User: What chemical problem does this site on a Campylobacter CDC27 family protein pose for a nanobody?

The target: MKVDKNSLEEKFYASNDILYSLKLAQNAYDNRRYDEAIKWALISNEIDKDSAKSWIIFAKANYKKGNKQDALIALENFNSRVSNPEVIATIKQMKNGDLR

The starting nanobody: QVQLQESGGGSVQAGGSLRLSCVASGSNSYIYRMDWYRQAPGKQRELVAGIALDRRTKYGDFVKGRFTISRDNAKNTVYLQMDSLKPEDTAVYYCAASVLNSRGEWDDYWGHGTQVTVSS

Predicted complex (target, then binder):
């Protein structure tokens, strides 16, 4: 299902709800717009500093940009504070070269 | 590493206007927040204005609508439009940036400052 990013942006600016900024980040990532994904993940991190979804998108986008070691460090640091199965799986995917 | 360079300072008479610029350069283009601070001799550094990536702004109480912060993400630049300047606005103005690096670490960077002098 394709996401209307203009509608999501309007909803985000009307509400400041992390739901919309996370959807924008994921949409950008899925469309290989990694800089945009990082921007929306940064916005989401300010709303909820402990969001696993936000940190995963941030790290995956940086990984895809070639910052692979930094992406691993970011997720390992997050996982040391809050153990999360999706973060752990993402770390394994990065280490194995299987990251989608 | 991010480097910040302020410009646009100078001397102006009371009631005048100045536009300060801060250009960010370096390997990290994801500057989340950019703030302007000022410091007069013998005084503590104080917030003038700040702008976040989501464009939310904040202003020091003394600004009272006289200053406007804005950002141009294409140029990695933030601006401070200073109108209705008063002699008490005389200070060194510093640009500061909060950056989330690709390791997920927050770093703060400061410019060297630009002098603003407002004569009565």
């Amino acid at each position: 299902m394709k996401v209307d990013k203009n509608s999501l942006e309007e909803k985000f600016y009307a509400s400041n709800d992390i739901l919309y900024s996370l959807k924008l980040a994921q949409n950008a990532y899925d469309n290989r717009r990694y800089d945009e994904a990082i921007k929306w993940a940064l916005i989401s991190n300010e709303i909820d500093k402990d969001s696993a979804k936000s940190w995963i998108i941030f790290a995956k986008a940086n990984y895809k940009k070639g910052n692979k070691q930094d992406a691993l460090i970011a997720l390992e640091n997050f996982n040391s504070r809050v153990s999360n199965p999706e973060v752990i799986a993402t770390i394994k995917q990065m280490k194995n070269g299987d990251l989608r | 590493q991010v480097q910040l360079q302020e410009s646009g300072g100078g001397s102006v008479q009371a009631g005048g206007s100045l536009r300060l610029s801060c250009v960010a350069s370096g390997s990290n283009s994801y500057i989340y927040r950019m703030d302007w601070y000022r410091q007069a001799p013998g005084k503590q550094r104080e917030l003038v204005a700040g702008i976040a990536l989501d464009r939310r702004t904040k202003y020091g109480d003394f600004v009272k609508g006289r200053f406007t912060i804005s950002r141009d993400n294409a140029k990695n630049t933030v601006y401070l439009q200073m109108d209705s300047l008063k002699p008490e606005d005389t200070a060194v103005y510093y640009c500061a940036a909060s950056v989330l690096n690709s390791r997920g670490e927050w770093d703060d960077y400061w410019g060297h400052g630009t002098q603003v002098t407002v004569s009565s």

Advisor: Its largely helical surface mixes greasy side chains with charged ones, so a binder must cover the former while accommodating the latter. Every structure and outcome here is computed, not measured. Numbering runs sequentially along each chain.

User: Each mutant is compared with the parent, the best design so far. What is expected of nanobody swap S102→Q?

Advisor: Binding is likely impaired. In CDR3, serine touches target N67 and hydrogen-bonds to D70. The longer glutamine only rests against D70, perhaps overshooting the bonding position.

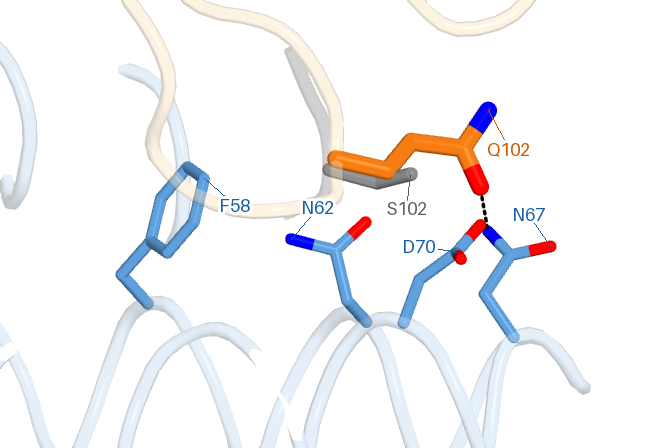
S102→Q near target N67 and D70, with the old side chain gray, the new orange and target residues blue. Here and below, any dashes link polar atoms that lie close in one sampled model; the text counts only contacts that most of the models share.

User: Does G104→S help, or is it a liability?

Advisor: It is a large predicted liability. This CDR3 glycine only grazes target W55, F58 and A74, yet serine leaves no reliable pose. The loop may need glycine's flexibility or tiny size.

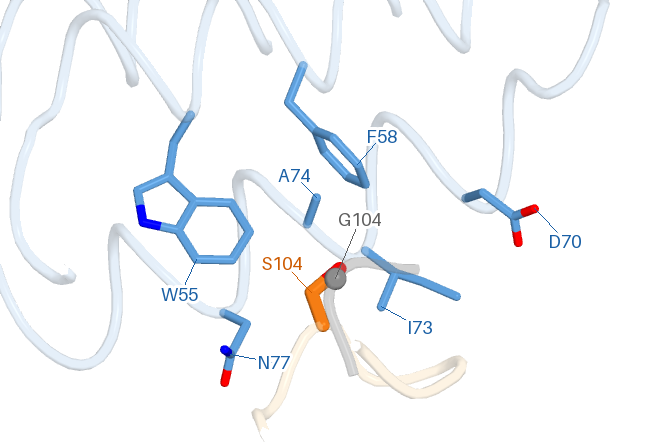
G104→S near target W55, F58 and A74.

User: Does R103→Y bind less or more avidly?

Advisor: Far less avidly, by prediction. The CDR3 arginine lies against target I73 and forms a salt bridge with D70. Tyrosine lacks that charge, which may explain why no convincing complex emerges.

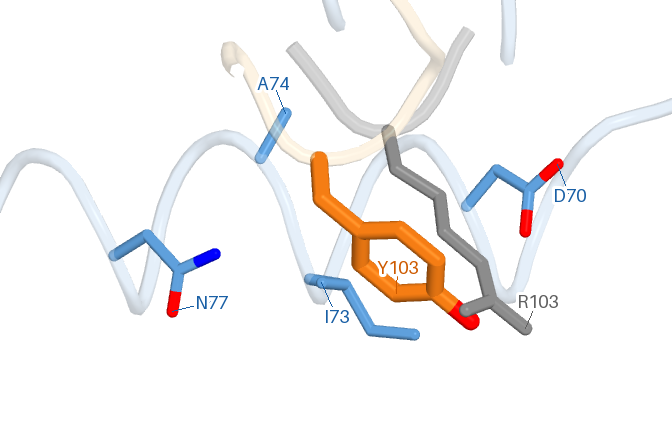
R103→Y laid onto the parent's pose, near target D70 and I73.

User: Is binding worse or better with Y32→F + S102→D?

Advisor: Much worse, most likely, with no dependable pose. CDR1's Y32, which touches target E46, loses its hydroxyl, while aspartate brings negative charge toward target D70. Repulsion is plausible, but neither swap is isolated.

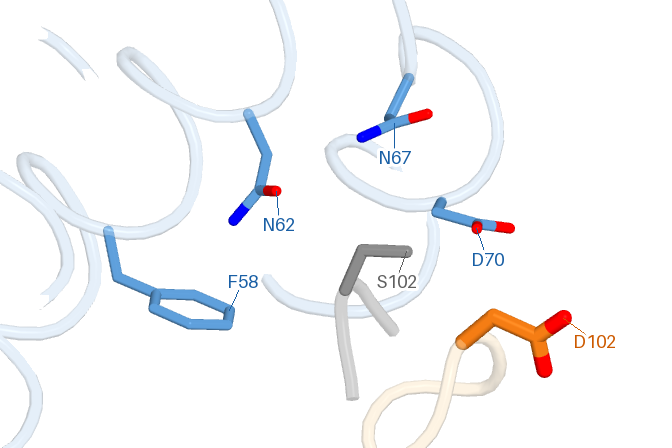
S102→D laid onto the parent's pose, near target N67 and D70.

User: Should V99→T be avoided?

Advisor: No, it boosts predicted binding and becomes the parent. Neither residue at this CDR3 position steadily touches the target, so the effect is presumably indirect. Among other shifts, nanobody Y30 gains target F58 but loses its hydrogen bond to K65, W106 gains target K49, and D54 nears the like-charged target E46.

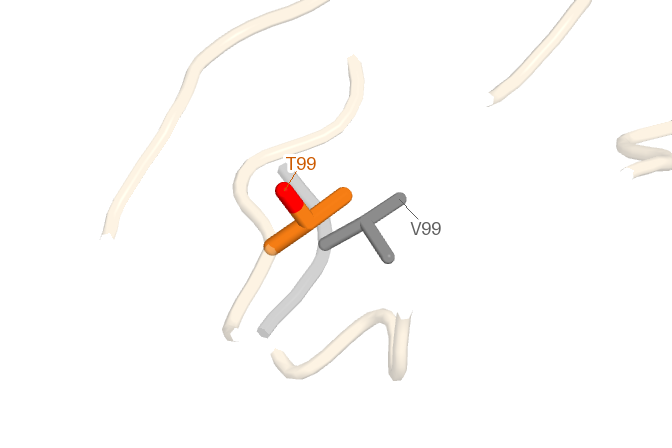
V99→T, with no target residue close enough to draw.

User: What is the outlook for I31→W + R55→W?

Advisor: Binding is likely severely impaired. CDR1 position 31 makes no lasting contact either way, and CDR2 position 55 still touches target Y13. However, nanobody Y30 leaves target F58 and N62 for D35 and K39, suggesting that added bulk displaces it.

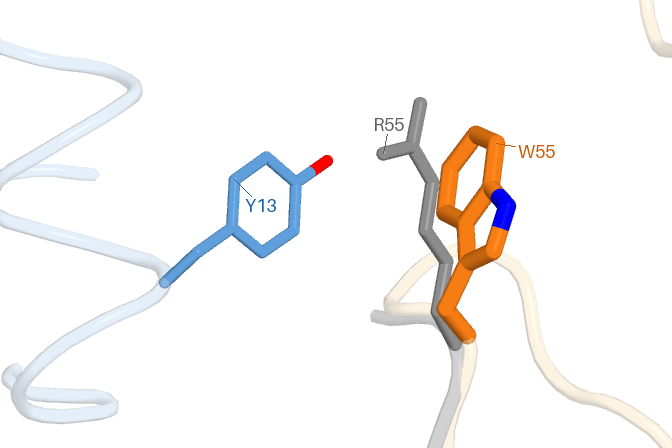
R55→W beside target Y13.

User: Is L100→M + S102→D an improvement or a liability?

Advisor: A major liability in the predictions, with no trustworthy pose. CDR3's L100 sits against target L42, W55 and F58, which flexible methionine may fit less well. Aspartate at 102 now features in two steep drops, making it suspect, though never tested alone.

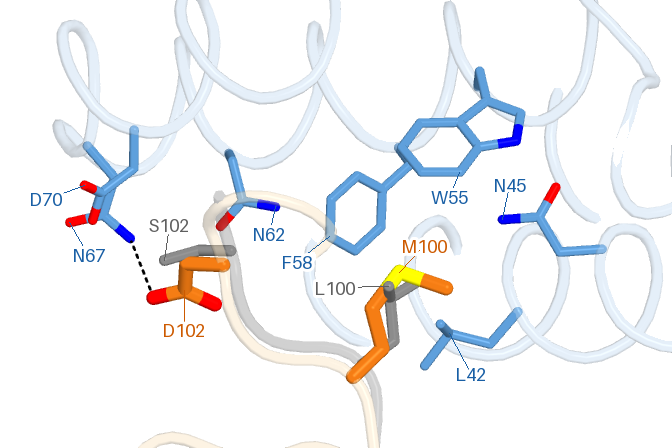
L100→M + S102→D near target L42, W55, F58 and D70.

User: Is R55→W + R56→E a weaker or stronger binder?

Advisor: Much weaker, as modelled. These CDR2 arginines touch target Y13 and N16 respectively, and neither replacement holds a contact. Nanobody D54 also leaves target F12, so this edge seems to loosen.

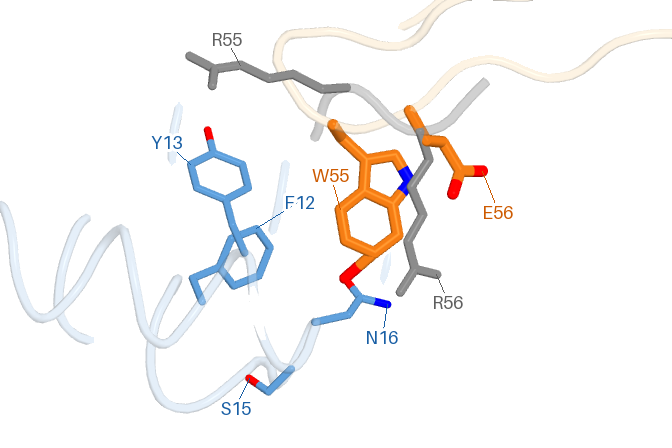
R55→W + R56→E near target F12, Y13 and N16.

User: Does binding get worse or better with W106→F?

Advisor: Most likely neither, so the parent stays. The CDR3 tryptophan touches target N45, K49 and W55, while the smaller phenylalanine keeps only W55. Those lost contacts may matter little, or be offset as nanobody Y30 regains its bond to K65.

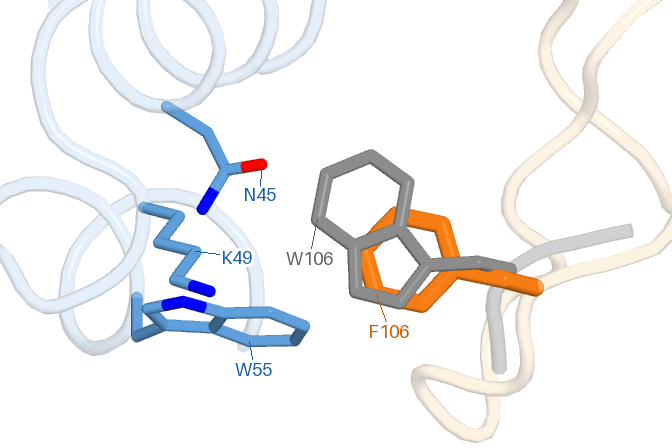
W106→F near target N45, K49 and W55.

User: Is S102→W one to avoid?

Advisor: Yes, predicted binding drops. Tryptophan touches target N67 and D70 but loses serine's hydrogen bond, as glutamine does. CDR2 also shifts, giving up target I43 and F12 for K39 and Y13.

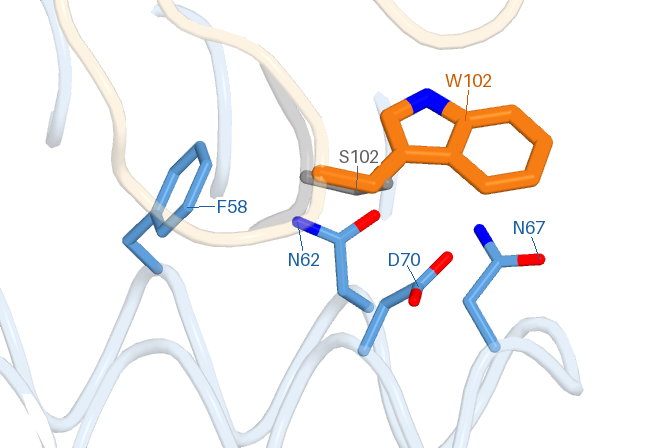
S102→W near target N67 and D70.

User: What is expected of S102→T?

Advisor: Binding is likely improved, and this becomes the parent. Threonine keeps a short hydroxyl side chain and the hydrogen bond to target D70. The contacts don't explain the gain, though its extra methyl might steady the loop.

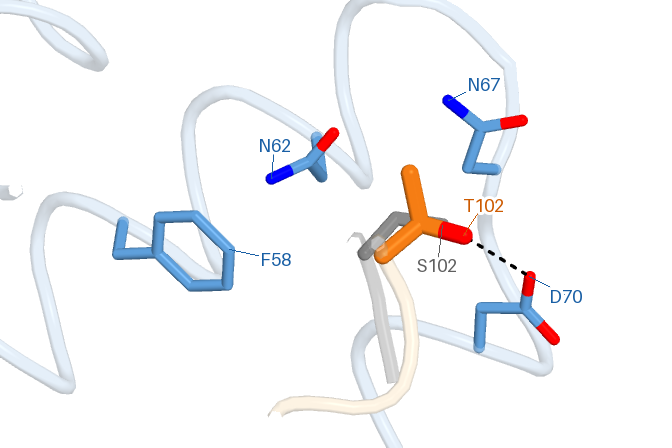
S102→T near target N67 and D70.

User: Does R33→Y + T102→Y help or hurt?

Advisor: It is predicted to hurt badly, leaving no credible pose. The swaps remove CDR1's salt bridge from R33 to target E46, and the short hydroxyl side chain bonded to D70. Either loss could be responsible.

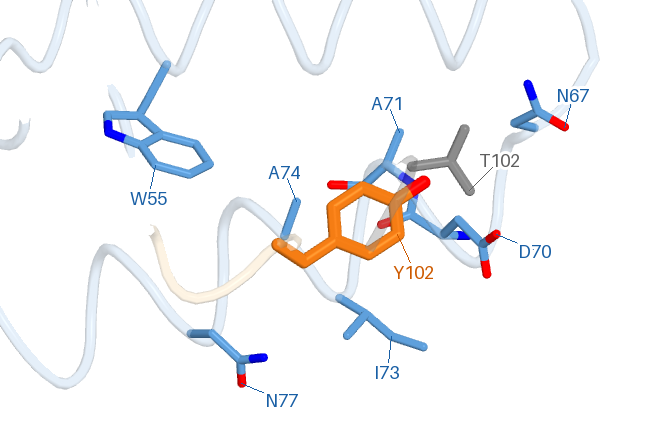
T102→Y laid onto the parent's pose, near target N67, D70 and I73.

User: Does Y30→I bind less or more avidly?

Advisor: Far less avidly, by computation. This CDR1 tyrosine spans target I38, L42 and F58 and hydrogen-bonds to N62. Isoleucine keeps only L42, and nanobody L53 loses L42 and I43. Greasiness alone apparently cannot replace the ring's reach and hydroxyl.

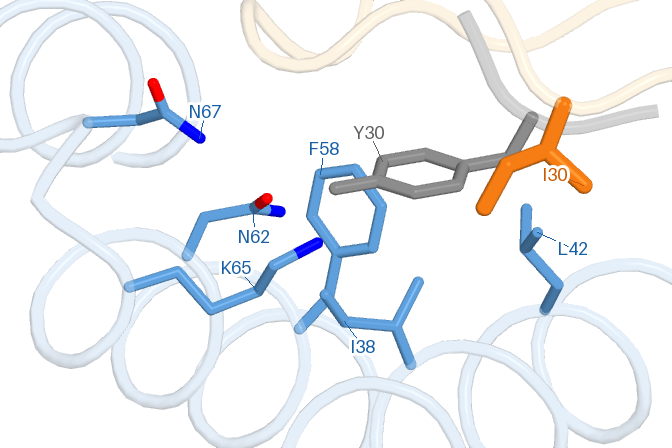
Y30→I near target I38, L42, F58 and N62.

User: Worse or better with R56→F + K58→N?

Advisor: Much worse, most likely. In CDR2, position 56 loses target N16, while 58 has no stable contact before or after. Both swaps remove positive charge, but the contacts alone hardly explain so large a drop.

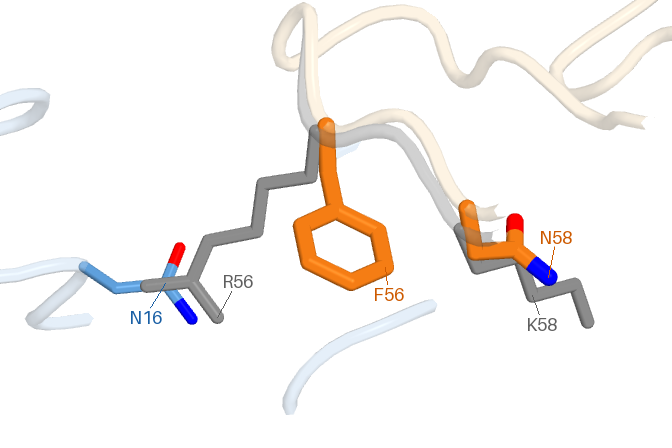
R56→F + K58→N near target N16.

User: Should L53→V be avoided?

Advisor: Not necessarily; it is predicted to be neutral, and the parent stays. The shorter CDR2 side chain keeps target I43 and trades L42 for K39. Nanobody Y32 picks up L42 and D54 hydrogen-bonds to target Y13, possibly compensating.

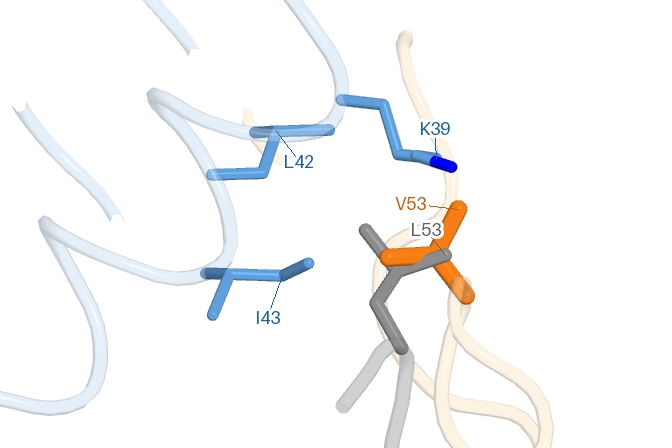
L53→V near target K39, L42 and I43.

User: What is the outlook for D54→S + W106→D?

Advisor: Binding is likely improved, making this the parent. In CDR2, serine keeps target F12, drops I43 and removes a negative charge beside E46. Aspartate at 106 gives up all of tryptophan's contacts, while nanobody T102 gains target N67 and Y32 leaves E46. Relieved repulsion is a reasonable explanation, but neither swap can be credited alone.

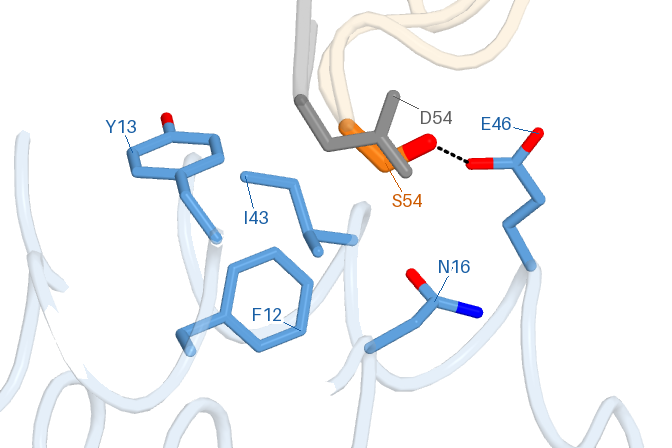
D54→S near target F12, I43 and E46.

User: Is S54→L + R55→G a gain or a liability?

Advisor: A predicted liability. Leucine keeps target F12 and adds I43 and E46, including a backbone hydrogen bond to E46. But glycine loses target Y13, and nanobody R56 slips off N16, which may outweigh those additions.

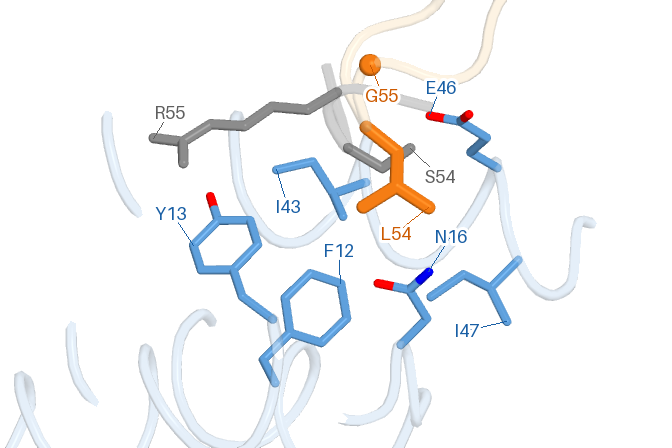
S54→L + R55→G near target F12, Y13, N16 and E46.

User: Which design is best overall, and what does this target want?

Advisor: The best carries D54→S + V99→T + S102→T + W106→D. It is predicted to bind far better than the start, with a confidently modelled interface.

Its sequence: QVQLQESGGGSVQAGGSLRLSCVASGSNSYIYRMDWYRQAPGKQRELVAGIALSRRTKYGDFVKGRFTISRDNAKNTVYLQMDSLKPEDTAVYYCAASTLNTRGEDDDYWGHGTQVTVSS

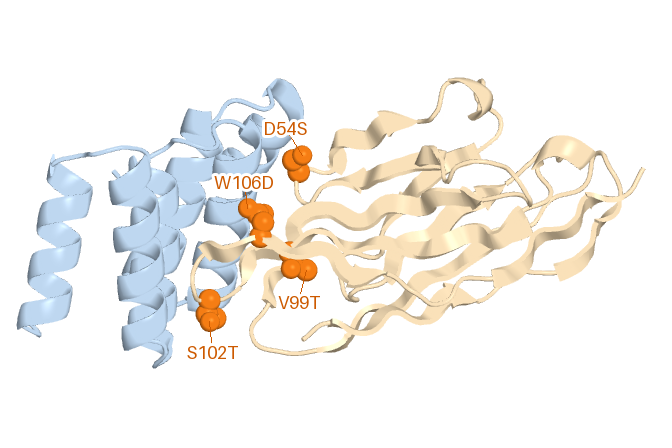
The final complex, with the target pale blue, the nanobody pale orange and changed side chains as orange spheres.

The predictions favor a hydrophobic center: nanobody Y30 across target I38, L42 and F58, with hydrogen bonds to N62 and K65; L100 against L42, W55 and F58; and leucine or valine at 53 against I43. Target D70 is best served by a short hydroxyl side chain at 102, preferably threonine, alongside positively charged R103. Glycine is preferred at 104, and threonine at 99.

On evidence from paired swaps only, they also favor small, neutral S54 beside target F12, keeping R55 and R56 against Y13 and N16, and keeping R33. Position 106 need not be aromatic. They argue against long or bulky residues at 102, losing Y30, R103 or G104, and, more tentatively, placing negative charge beside target D70 or E46.